Biochemist: The target is a DUF771 domain-containing protein, or possibly one domain of it: MGRQIRTNGDKWEVFSTVSDEVVGTFDTQHDVAVWLANDGLYRAKLNAIETLMTFPARWTIDDKYQNGSGKKYYSWLDSLYARSENGENWYQLVDDKLEELMKKK

The starting binder is an antibody Fv: VH: EVQLVESGGGLVQPGGSLRLSCAASGFTFSNYDMSWVRQAPGKGPEWVANIYAETGKKHYVDSVKGRFTISRDNAKNSLYLQMNSLRAEDTAVYYCARTDQFTKYFEYWGQGTLVTVSS VL: DIQMTQSPSSLSASVGDRVTVTCRASEFIIISLNWYQQKPGKAPKVLIYAASVLESGVPSRFSGSGSGTDFTLTISSLQPEDFATYYCQQGLVTPWTFGQGTKLEIK

Structure prediction before any mutation:
């Protein structure tokens, strides 16, 4: 969704229809598959973080009064991009957050 | 050619200590996360510890927390595992492994060094 | 901790057979599932990572599938060198845990 796989000469390209630019160029179809798997994994990790920060997503009286939960997620997401722009590793920040949330019981 | 060579294993009594070393070559060591993975006789592998390249953050399996310390020396291309207060259940072949940053798989493994904890 | 349960624990097969091994996670792990082959006296060797991506140099007869909690490793036509023990491992959250293994033996 928003990505196309195409060739350009001897290279394989991943093109984003959202940003209208090439986001990856690779020597082989295997390298494209590796990139897509990693990209898909981290998109799924972000979805999991959102779910865990807003779960239970049911409209119960307790959930309603305890959060802000959409605000918490978007605030964290803004922090993620800001920290990445300051040189911190985006992938490690995502991994650390998911680890934190999954270990809360 | 990526190579990982473990050393420092041996026979030790319960309560004793050992320091394992892993010499790395064939890649830029400082760029890669590294793990120790052990395998007890007749059993499957068990991840023991990981140290991240960028942050130096360390993670351990609960059974070794407080007893084992993972460390690295990037100038010497070396990974270490200090094992204190050893127990019989720590008996295993210990592997040095290069950890993939994204999917956390162990792409390259050494041949292992045997640690035997016995009276 | 996330427990990984493999099925079957062992199986016998002949050269040329199609073999399927399964791995179940006790919690949702997305596609953070890796497969290893281990022969006696050797370190494990990664075959597949991210559930379905073959490691460089791994024969195309190996394939992986699944997401969430249920994962499958398939060998489409067994070769003599494929008789080994196979392990799955989750990489989503520490401790990164392995399954107990599936021993594939020659019939």
């Amino acid at each position: 969704m928003g990505r196309q796989i195409r060739t350009n000469g001897d290279k394989w390209e991943v093109f984003s229809t959202v940003s209208d630019e090439v986001v990856g160029t690779f020597d082989t179809q295997h390298d494209v598959a590796v990139w897509l798997a990693n990209d898909g994994l981290y998109r799924a990790k972000l979805n999991a973080i959102e779910t865990l920060m807003t779960f239970p997503a049911r409209w119960t009286i307790d959930d309603k009064y305890q959060n802000g939960s959409g605000k918490k997620y978007y605030s964290w997401l803004d922090s993620l991009y800001a920290r990445s722009e300051n040189g911190e590793n985006w992938y490690q920040l995502v991994d650390d957050k998911l680890e934190e949330l999954m270990k809360k019981k | 050619e990526v190579q990982l060579v473990e050393s420092g294993g041996g026979l030790v009594q319960p309560g004793g200590s050992l320091r394992l070393s892993c010499a790395a070559s064939g890649f830029t060591f400082s760029n890669y996360d590294m793990s120790w993975v052990r395998q007890a006789p007749g059993k499957g592998p068990e991840w023991v510890a990981n140290i991240y390249a960028e942050t130096g953050k360390k993670h351990y399996v609960d059974s070794v927390k407080g007893r084992f310390t993972i460390s690295r020396d990037n100038a010497k291309n070396s990974l270490y595992l200090q094992m204190n207060s050893l127990r019989a259940e720590d008996t295993a072949v210990y592997y040095c492994a290069r950890t993939d940053q994204f999917t956390k798989y162990f792409e390259y493994w050494g041949q292992g060094t045997l640690v035997t904890v016995s009276s | 901790d996330i427990q990984m349960t493999q099925s079957p624990s062992s199986l016998s097969a002949s050269v040329g057979d199609r073999v399927t091994v399964t791995c179940r996670a006790s919690e949702f792990i997305i596609i953070s599932l890796n497969w290893y082959q281990q022969k006696p006296g050797k370190a494990p060797k990664v075959l597949i990572y991210a559930a379905s991506v073959l490691e460089s140099g791994v024969p195309s007869r190996f394939s992986g599938s699944g997401s969430g909690t249920d994962f499958t490793l398939t060998i489409s036509s067994l070769q003599p060198e494929d008789f080994a023990t196979y392990y799955c491992q989750q990489g989503l959250v520490t401790p990164w845990t392995f399954g107990q293994g599936t021993k594939l033996e020659i019939k």

How does it sit?

Structural biologist: Across a mostly helical surface. All structures and outcomes here are computed predictions, with no experimental test behind them. HC and LC mark the antibody's heavy and light chains, each numbered sequentially; unmarked residues are the target's.

HC F102 lies against N38, Y42 and Y91, while HC K57 and HC K104 form salt bridges with D96 and D95. Other HC loop residues reach N89 and Q92. The LC covers V34, L41, A44 and K45, and its CDR-L3 spans L98, E99, M102 and K103. This design is our initial reference, until something beats it.

Biochemist: Is the HC Y105R variant, mutated in CDR-H3, a tighter or a looser binder?

Structural biologist: Tighter, by prediction, so it becomes the reference. Neither tyrosine nor arginine makes lasting contact with the target, and LC I31 loses its packing on L41. The contacts don't explain the gain.

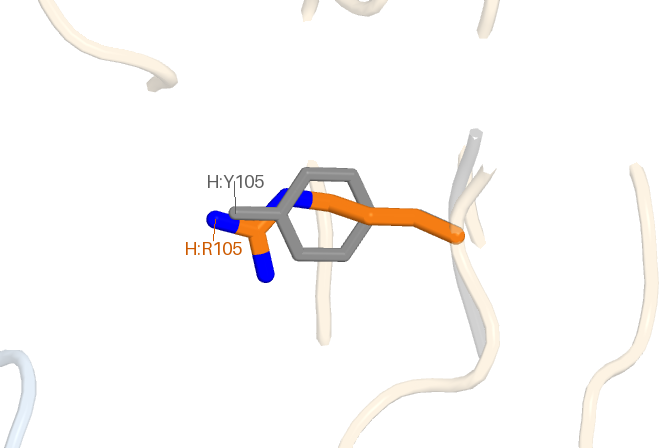
HC Y105R, with no target residue near enough to draw; close-ups show old side chains in gray, new ones in orange and target residues in blue. Each close-up shows one of several predicted models, with close polar atoms joined by dashes; the text counts only contacts that most of the models share.

Biochemist: True or false: HC E54T + HC T55Y + LC L92K would favor binding.

Structural biologist: False; it is predicted to disfavor binding strongly, leaving no reliable pose. In the reference, HC E54 and HC T55 hydrogen-bond to N89 and Q92, and LC L92 rests against K45, L98 and M102. Lysine may dislike that greasy patch and its positive neighbor, but the mutations aren't separated.

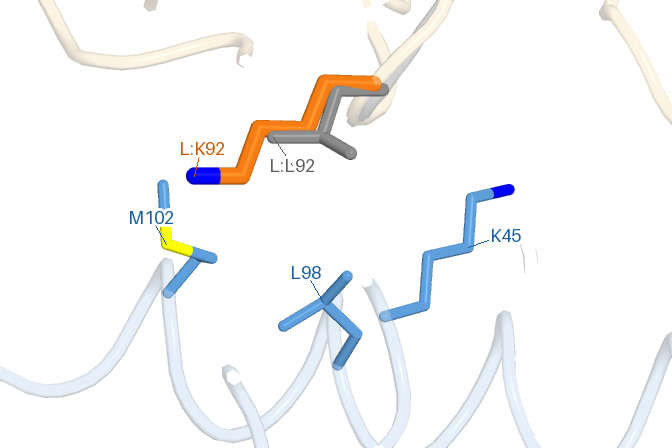
LC L92K, overlaid on the earlier pose, with target K45, L98 and M102.

Biochemist: Would LC L92G alone make a stronger or a weaker candidate?

Structural biologist: Much weaker, the prediction suggests, with no dependable placement. Glycine removes the side chain covering K45, L98 and M102 and makes the loop more flexible. I infer that this position needs nonpolar bulk.

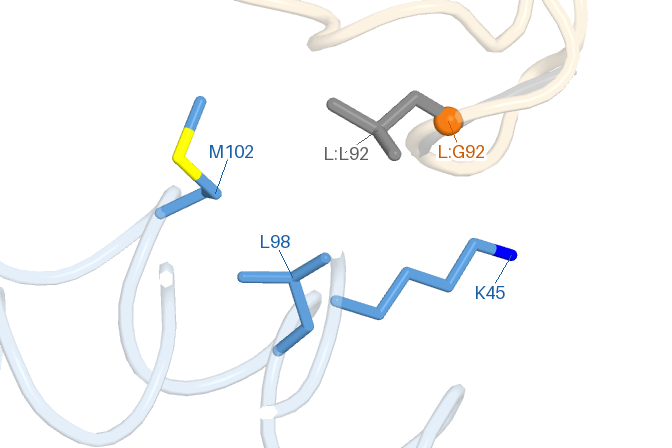
LC L92G with target K45, L98 and M102.

Biochemist: Would HC T103I + LC V93F + LC T94H tighten or loosen the grip?

Structural biologist: Loosen it greatly, by prediction; the pose becomes uncertain. HC T103 only grazes N38, but LC V93 packs against E99 and K103, and LC T94 hydrogen-bonds to both, with backbone participation. Neighboring rings might crowd that close fit.

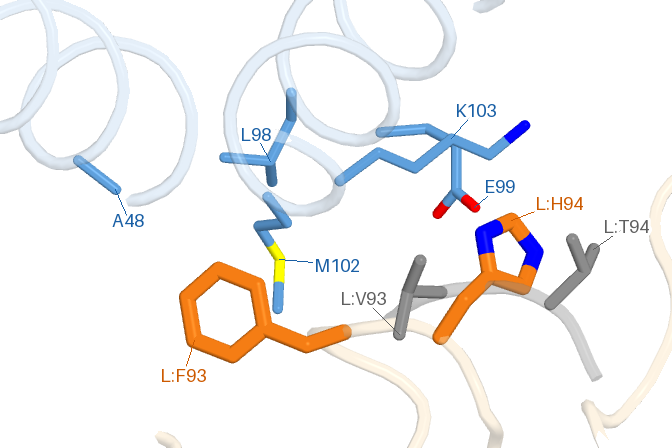
LC T94H + LC V93F with target L98, E99, M102 and K103.

Biochemist: Is HC Y52L + HC E54Y + LC V93R tighter or looser than the reference?

Structural biologist: Far looser in the model, with no trustworthy pose. The mutations remove the HC Y52 ring from Q92, replace the glutamate bonded to N89, and put a positive charge near both E99 and K103. Any of them could be responsible.

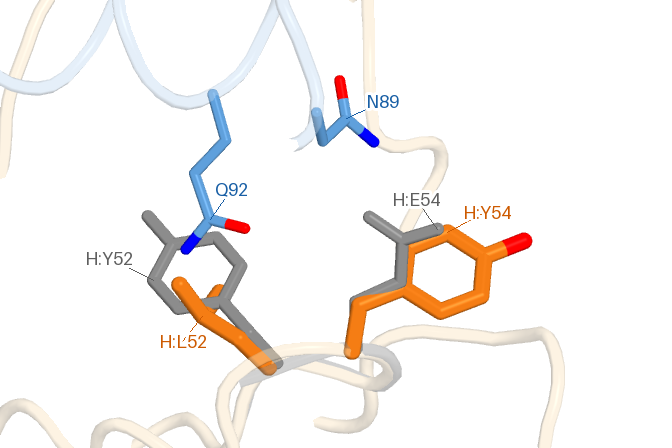
HC E54Y + HC Y52L, overlaid on the earlier pose, with target N89 and Q92.

Biochemist: True or false: HC T55I + HC F102Y + LC L92F would favor binding.

Structural biologist: False; predicted binding declines. HC Y102 keeps the phenylalanine's packing and adds a backbone hydrogen bond with Y42, and LC V93 reaches M102. However, isoleucine cannot keep the HC T55 bond to Q92, HC E54 loses its bond to N89, and LC F92 holds L98 and M102 but not K45. Those losses may outweigh the gains.

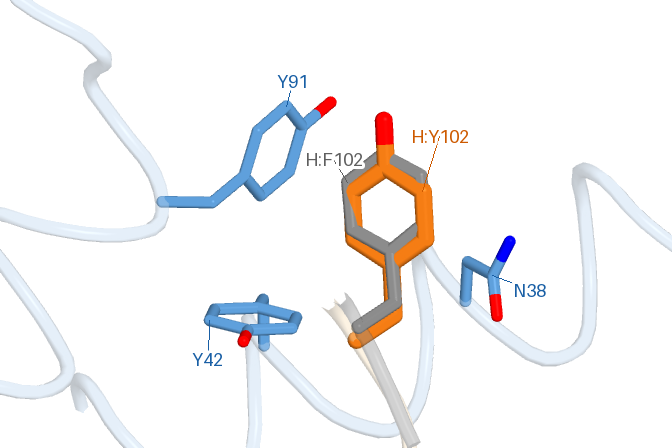
HC F102Y with target N38, Y42 and Y91.

Biochemist: Would HC Q101E + HC F102W + HC T103D, all in CDR-H3, be stronger or weaker?

Structural biologist: Far weaker, as modelled, and it finds no convincing pose. In the reference, HC Q101 hydrogen-bonds to N89 and Y42. Tryptophan may be too large for the site between N38, Y42 and Y91, or the flanking acids may be costly to bury.

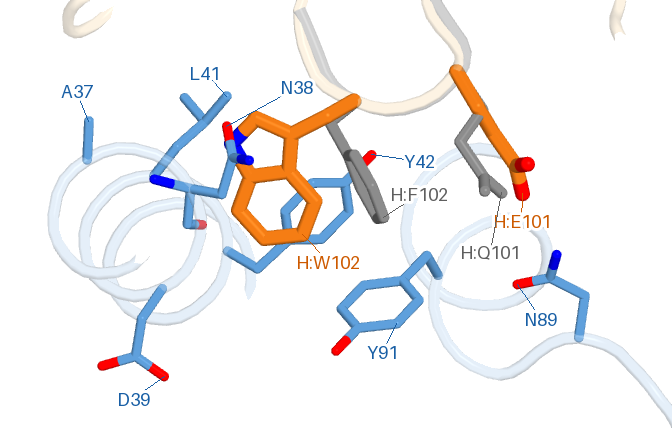
HC F102W + HC Q101E, overlaid on the earlier pose, with target N38, Y42, N89 and Y91.

Biochemist: What would HC T55N + HC T103Q + LC F28Y do to the grip?

Structural biologist: Little, by prediction, so the reference stands. HC N55 preserves the bond to Q92, the longer HC Q103 gains one to N38, and either ring at LC 28 just brushes M102. An added hydrogen bond may merely replace one with water.

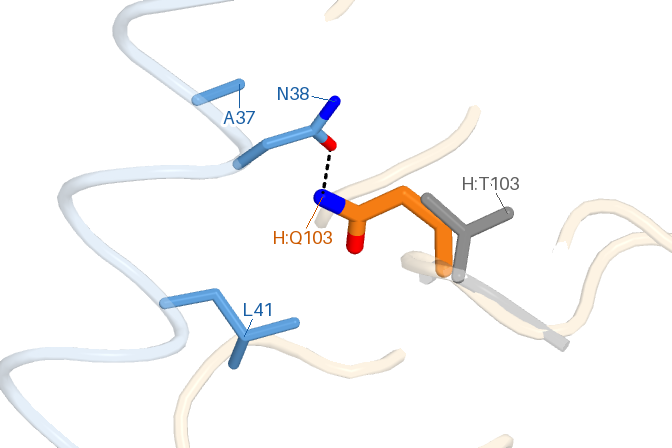
HC T103Q with target A37, N38 and L41.

Biochemist: Is HC Y52W + HC F102Y + LC V93I tighter or looser?

Structural biologist: Predicted tighter, and all of it carries forward. The broader HC W52 extends from Q92 to D96. HC Y102 again adds the backbone bond with Y42, and LC I93 packs against E99 and M102 instead of E99 and K103. HC E54 lets go of N89, and LC L92 of K45. Modest enlargements may fill the surface better, though none earns the credit alone.

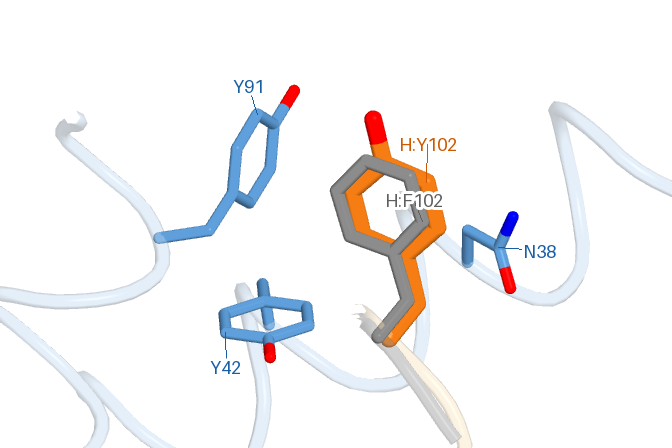
HC F102Y with target N38, Y42 and Y91.

Biochemist: True or false: HC T55V + LC S32F + LC I93L would favor binding.

Structural biologist: False; computed binding falls sharply. HC 55 skims Q92 either way, and LC L93 keeps the isoleucine's partners. LC F32 packs against L41 and K45, which serine hardly reaches, and HC Q101 meets Y91. But LC I30 loses A44 and K45, HC Y102 loses its bond with Y42, and HC K104 nears the like-charged K45. Perhaps the new ring displaces its neighbors.

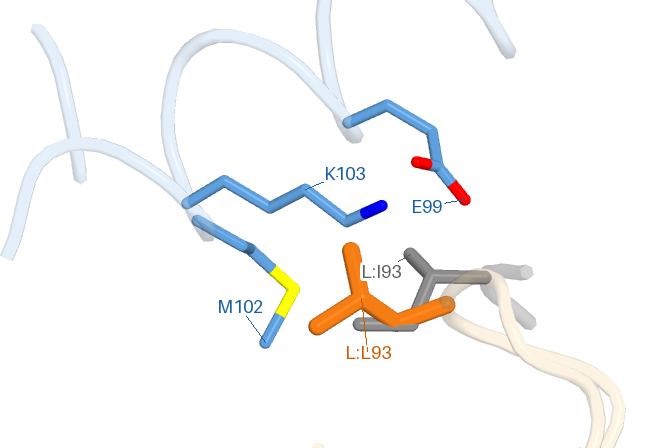
LC I93L with target E99, M102 and K103.

Biochemist: Would HC T55I + LC V53M + LC L92Y be a stronger or a weaker candidate?

Structural biologist: Neither; it seems equivalent in the model and isn't kept. HC 55 stays marginal. LC M53 spreads over A33, V34 and A37, where valine only brushes A37, and LC I30 trades K45 for L41. Meanwhile LC Y92 keeps L98 but loses M102, HC W52 loses D96, and the HC Y102 bond with Y42 goes. Gains and losses may cancel.

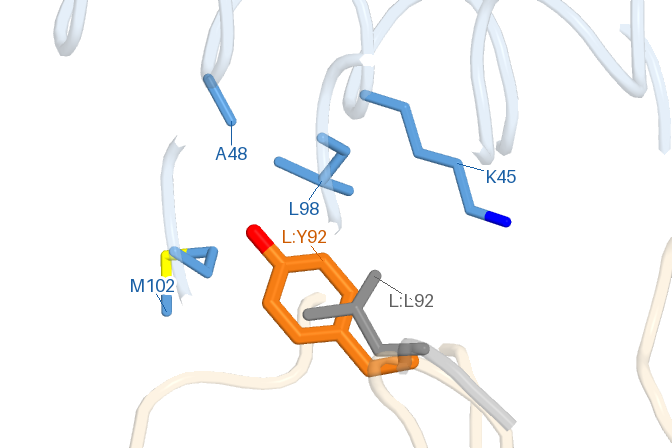
LC L92Y with target K45, A48, L98 and M102.

Biochemist: Would HC W52N + LC S32M + LC I93N tighten or loosen the grip?

Structural biologist: Loosen it severely, by prediction, with no settled pose. Small polar asparagines replace the tryptophan on Q92 and D96 and the isoleucine on E99 and M102, plausibly sacrificing packing. Methionine also adds bulk beside L41 and K45.

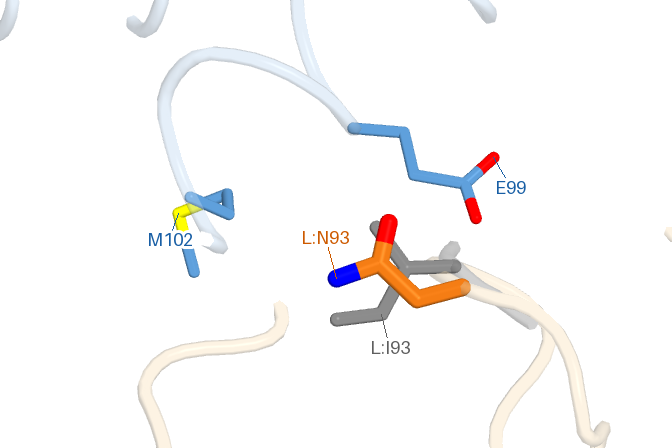
LC I93N with target E99 and M102.

Biochemist: Is LC S32D + LC Y49L + LC S56K tighter or looser?

Structural biologist: Much tighter, as predicted, making it the new reference. Each replaces a glancing contact. LC D32, in CDR-L1, packs against L41 and forms a salt bridge with K45. The framework residue LC L49 settles on V34, and LC K56, in CDR-L2, gains a backbone hydrogen bond with H30. HC E54 regains N89 and HC K104 bonds to Y42, although HC W52 loses D96. The aspartate may ease repulsion between K45 and HC K104, but its share isn't isolated.

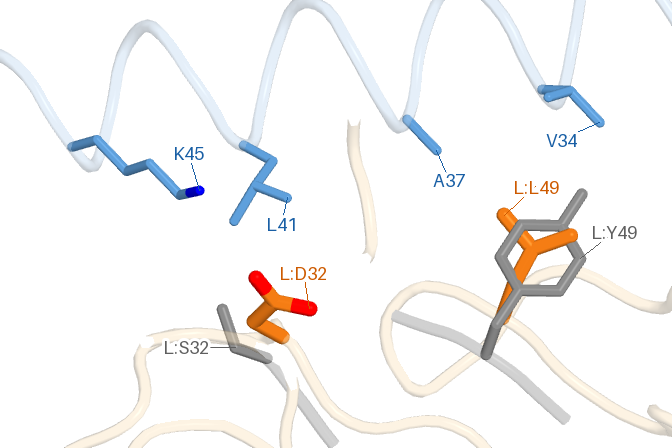
LC S32D + LC Y49L with target V34, A37, L41 and K45.

Biochemist: True or false: LC F28I + LC I30R + LC D32F would favor binding.

Structural biologist: False; expected binding drops steeply, and no reliable pose emerges. LC F28 is peripheral, but LC I30 covers A44 and K45. Putting arginine there while removing the salt bridge from LC D32 probably sets positive charge against K45.

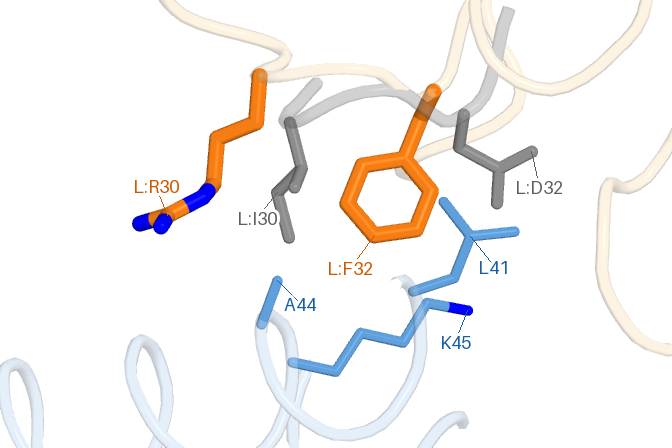
LC D32F + LC I30R with target L41, A44 and K45.

Biochemist: Would HC T55K be stronger or weaker?

Structural biologist: Neither, in the prediction, so threonine stays. It only skims Q92, and lysine finds no steady partner. HC E54 releases N89 while LC I30 picks up L41, suggesting that this edge of CDR-H2 has some slack.

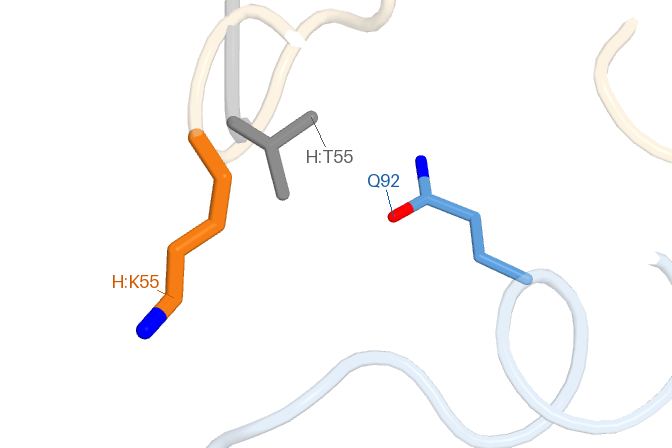
HC T55K with target Q92.

Biochemist: Would HC K104R + LC F28Y + LC L49A tighten or loosen the grip?

Structural biologist: Loosen it considerably, as computed. HC R104 keeps the salt bridge to D95 and packs against it, but stays near K45 and lacks lysine's bond to Y42. LC A49 no longer holds V34, and LC K56 loses H30. LC Y28 remains peripheral. New packing by LC I30 and LC I31 on L41, and LC V53 on V34, apparently doesn't compensate.

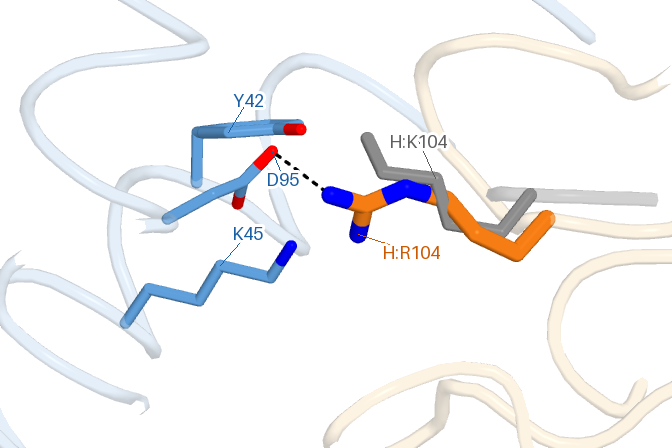
HC K104R with target Y42, K45 and D95.

Biochemist: Is LC F28V tighter or looser?

Structural biologist: Neither; predicted affinity roughly matches the reference, which stays. Both side chains only graze M102, so the ring probably contributes little.

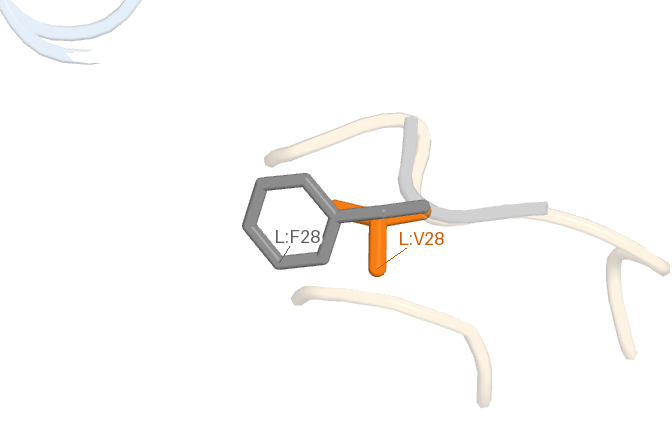
LC F28V, with no target residue near enough to draw.

Biochemist: True or false: HC K57R + HC Q101W + LC L54Y would favor binding.

Structural biologist: False; predicted binding suffers heavily, and the placement is uncertain. Arginine could in principle keep the HC K57 bridge to D96, and tyrosine the LC L54 backbone bond with H30. Tryptophan, far bulkier than the glutamine bonded to N89, is a plausible but unproven culprit.

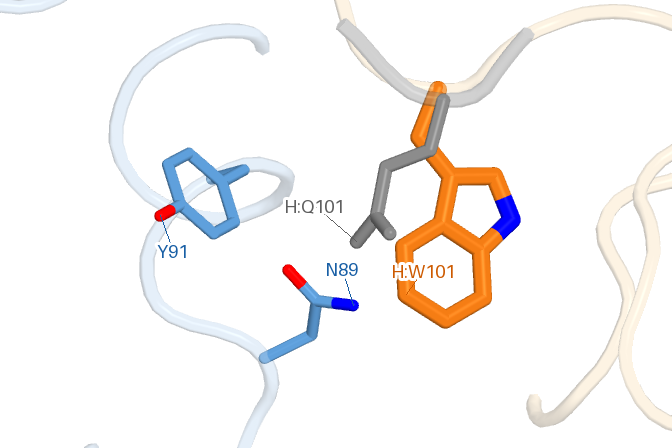
HC Q101W, overlaid on the earlier pose, with target N89 and Y91.

Biochemist: Which design comes out best overall?

Structural biologist: The one carrying HC Y52W + HC F102Y + HC Y105R + LC S32D + LC Y49L + LC S56K + LC V93I. It is predicted to bind far better than the start, with a confidently modelled interface.

Its sequence is: VH: EVQLVESGGGLVQPGGSLRLSCAASGFTFSNYDMSWVRQAPGKGPEWVANIWAETGKKHYVDSVKGRFTISRDNAKNSLYLQMNSLRAEDTAVYYCARTDQYTKRFEYWGQGTLVTVSS VL: DIQMTQSPSSLSASVGDRVTVTCRASEFIIIDLNWYQQKPGKAPKVLILAASVLEKGVPSRFSGSGSGTDFTLTISSLQPEDFATYYCQQGLITPWTFGQGTKLEIK

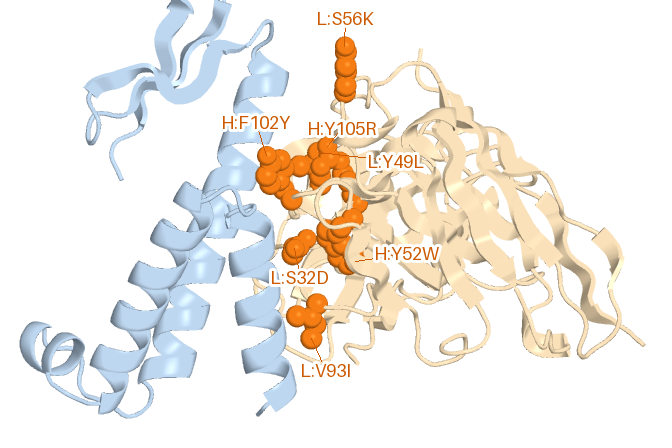
The final complex, with the target in pale blue, the binder in pale orange and side chains that differ from the start as orange spheres.

Biochemist: So what does this target want from a binder?

Structural biologist: The predictions favor nonpolar side chains on its exposed helices: leucine at LC 92 against L98 and M102, isoleucines at LC 93 and LC 30, and leucine at LC 49 on V34. They favor tyrosine at HC 102, among N38, Y42 and Y91, and tryptophan at HC 52, on Q92.

Around that packing, the best design matches charges: LC D32 with K45, HC K104 with D95, and HC K57 with D96. It keeps hydrogen bonds from LC T94 to E99 and K103, from HC Q101 to N89, and between CDR-L2 and H30. Arginine is favored at HC 105 for unclear reasons, while HC 55 and LC 28 look tolerant.

The clearest thing to avoid is stripping the side chain from LC 92. Other cautions rest on combined mutations: new positive charge near K45, small polar replacements for packing residues, and large rings at LC 32, LC 93, LC 94 or HC 101.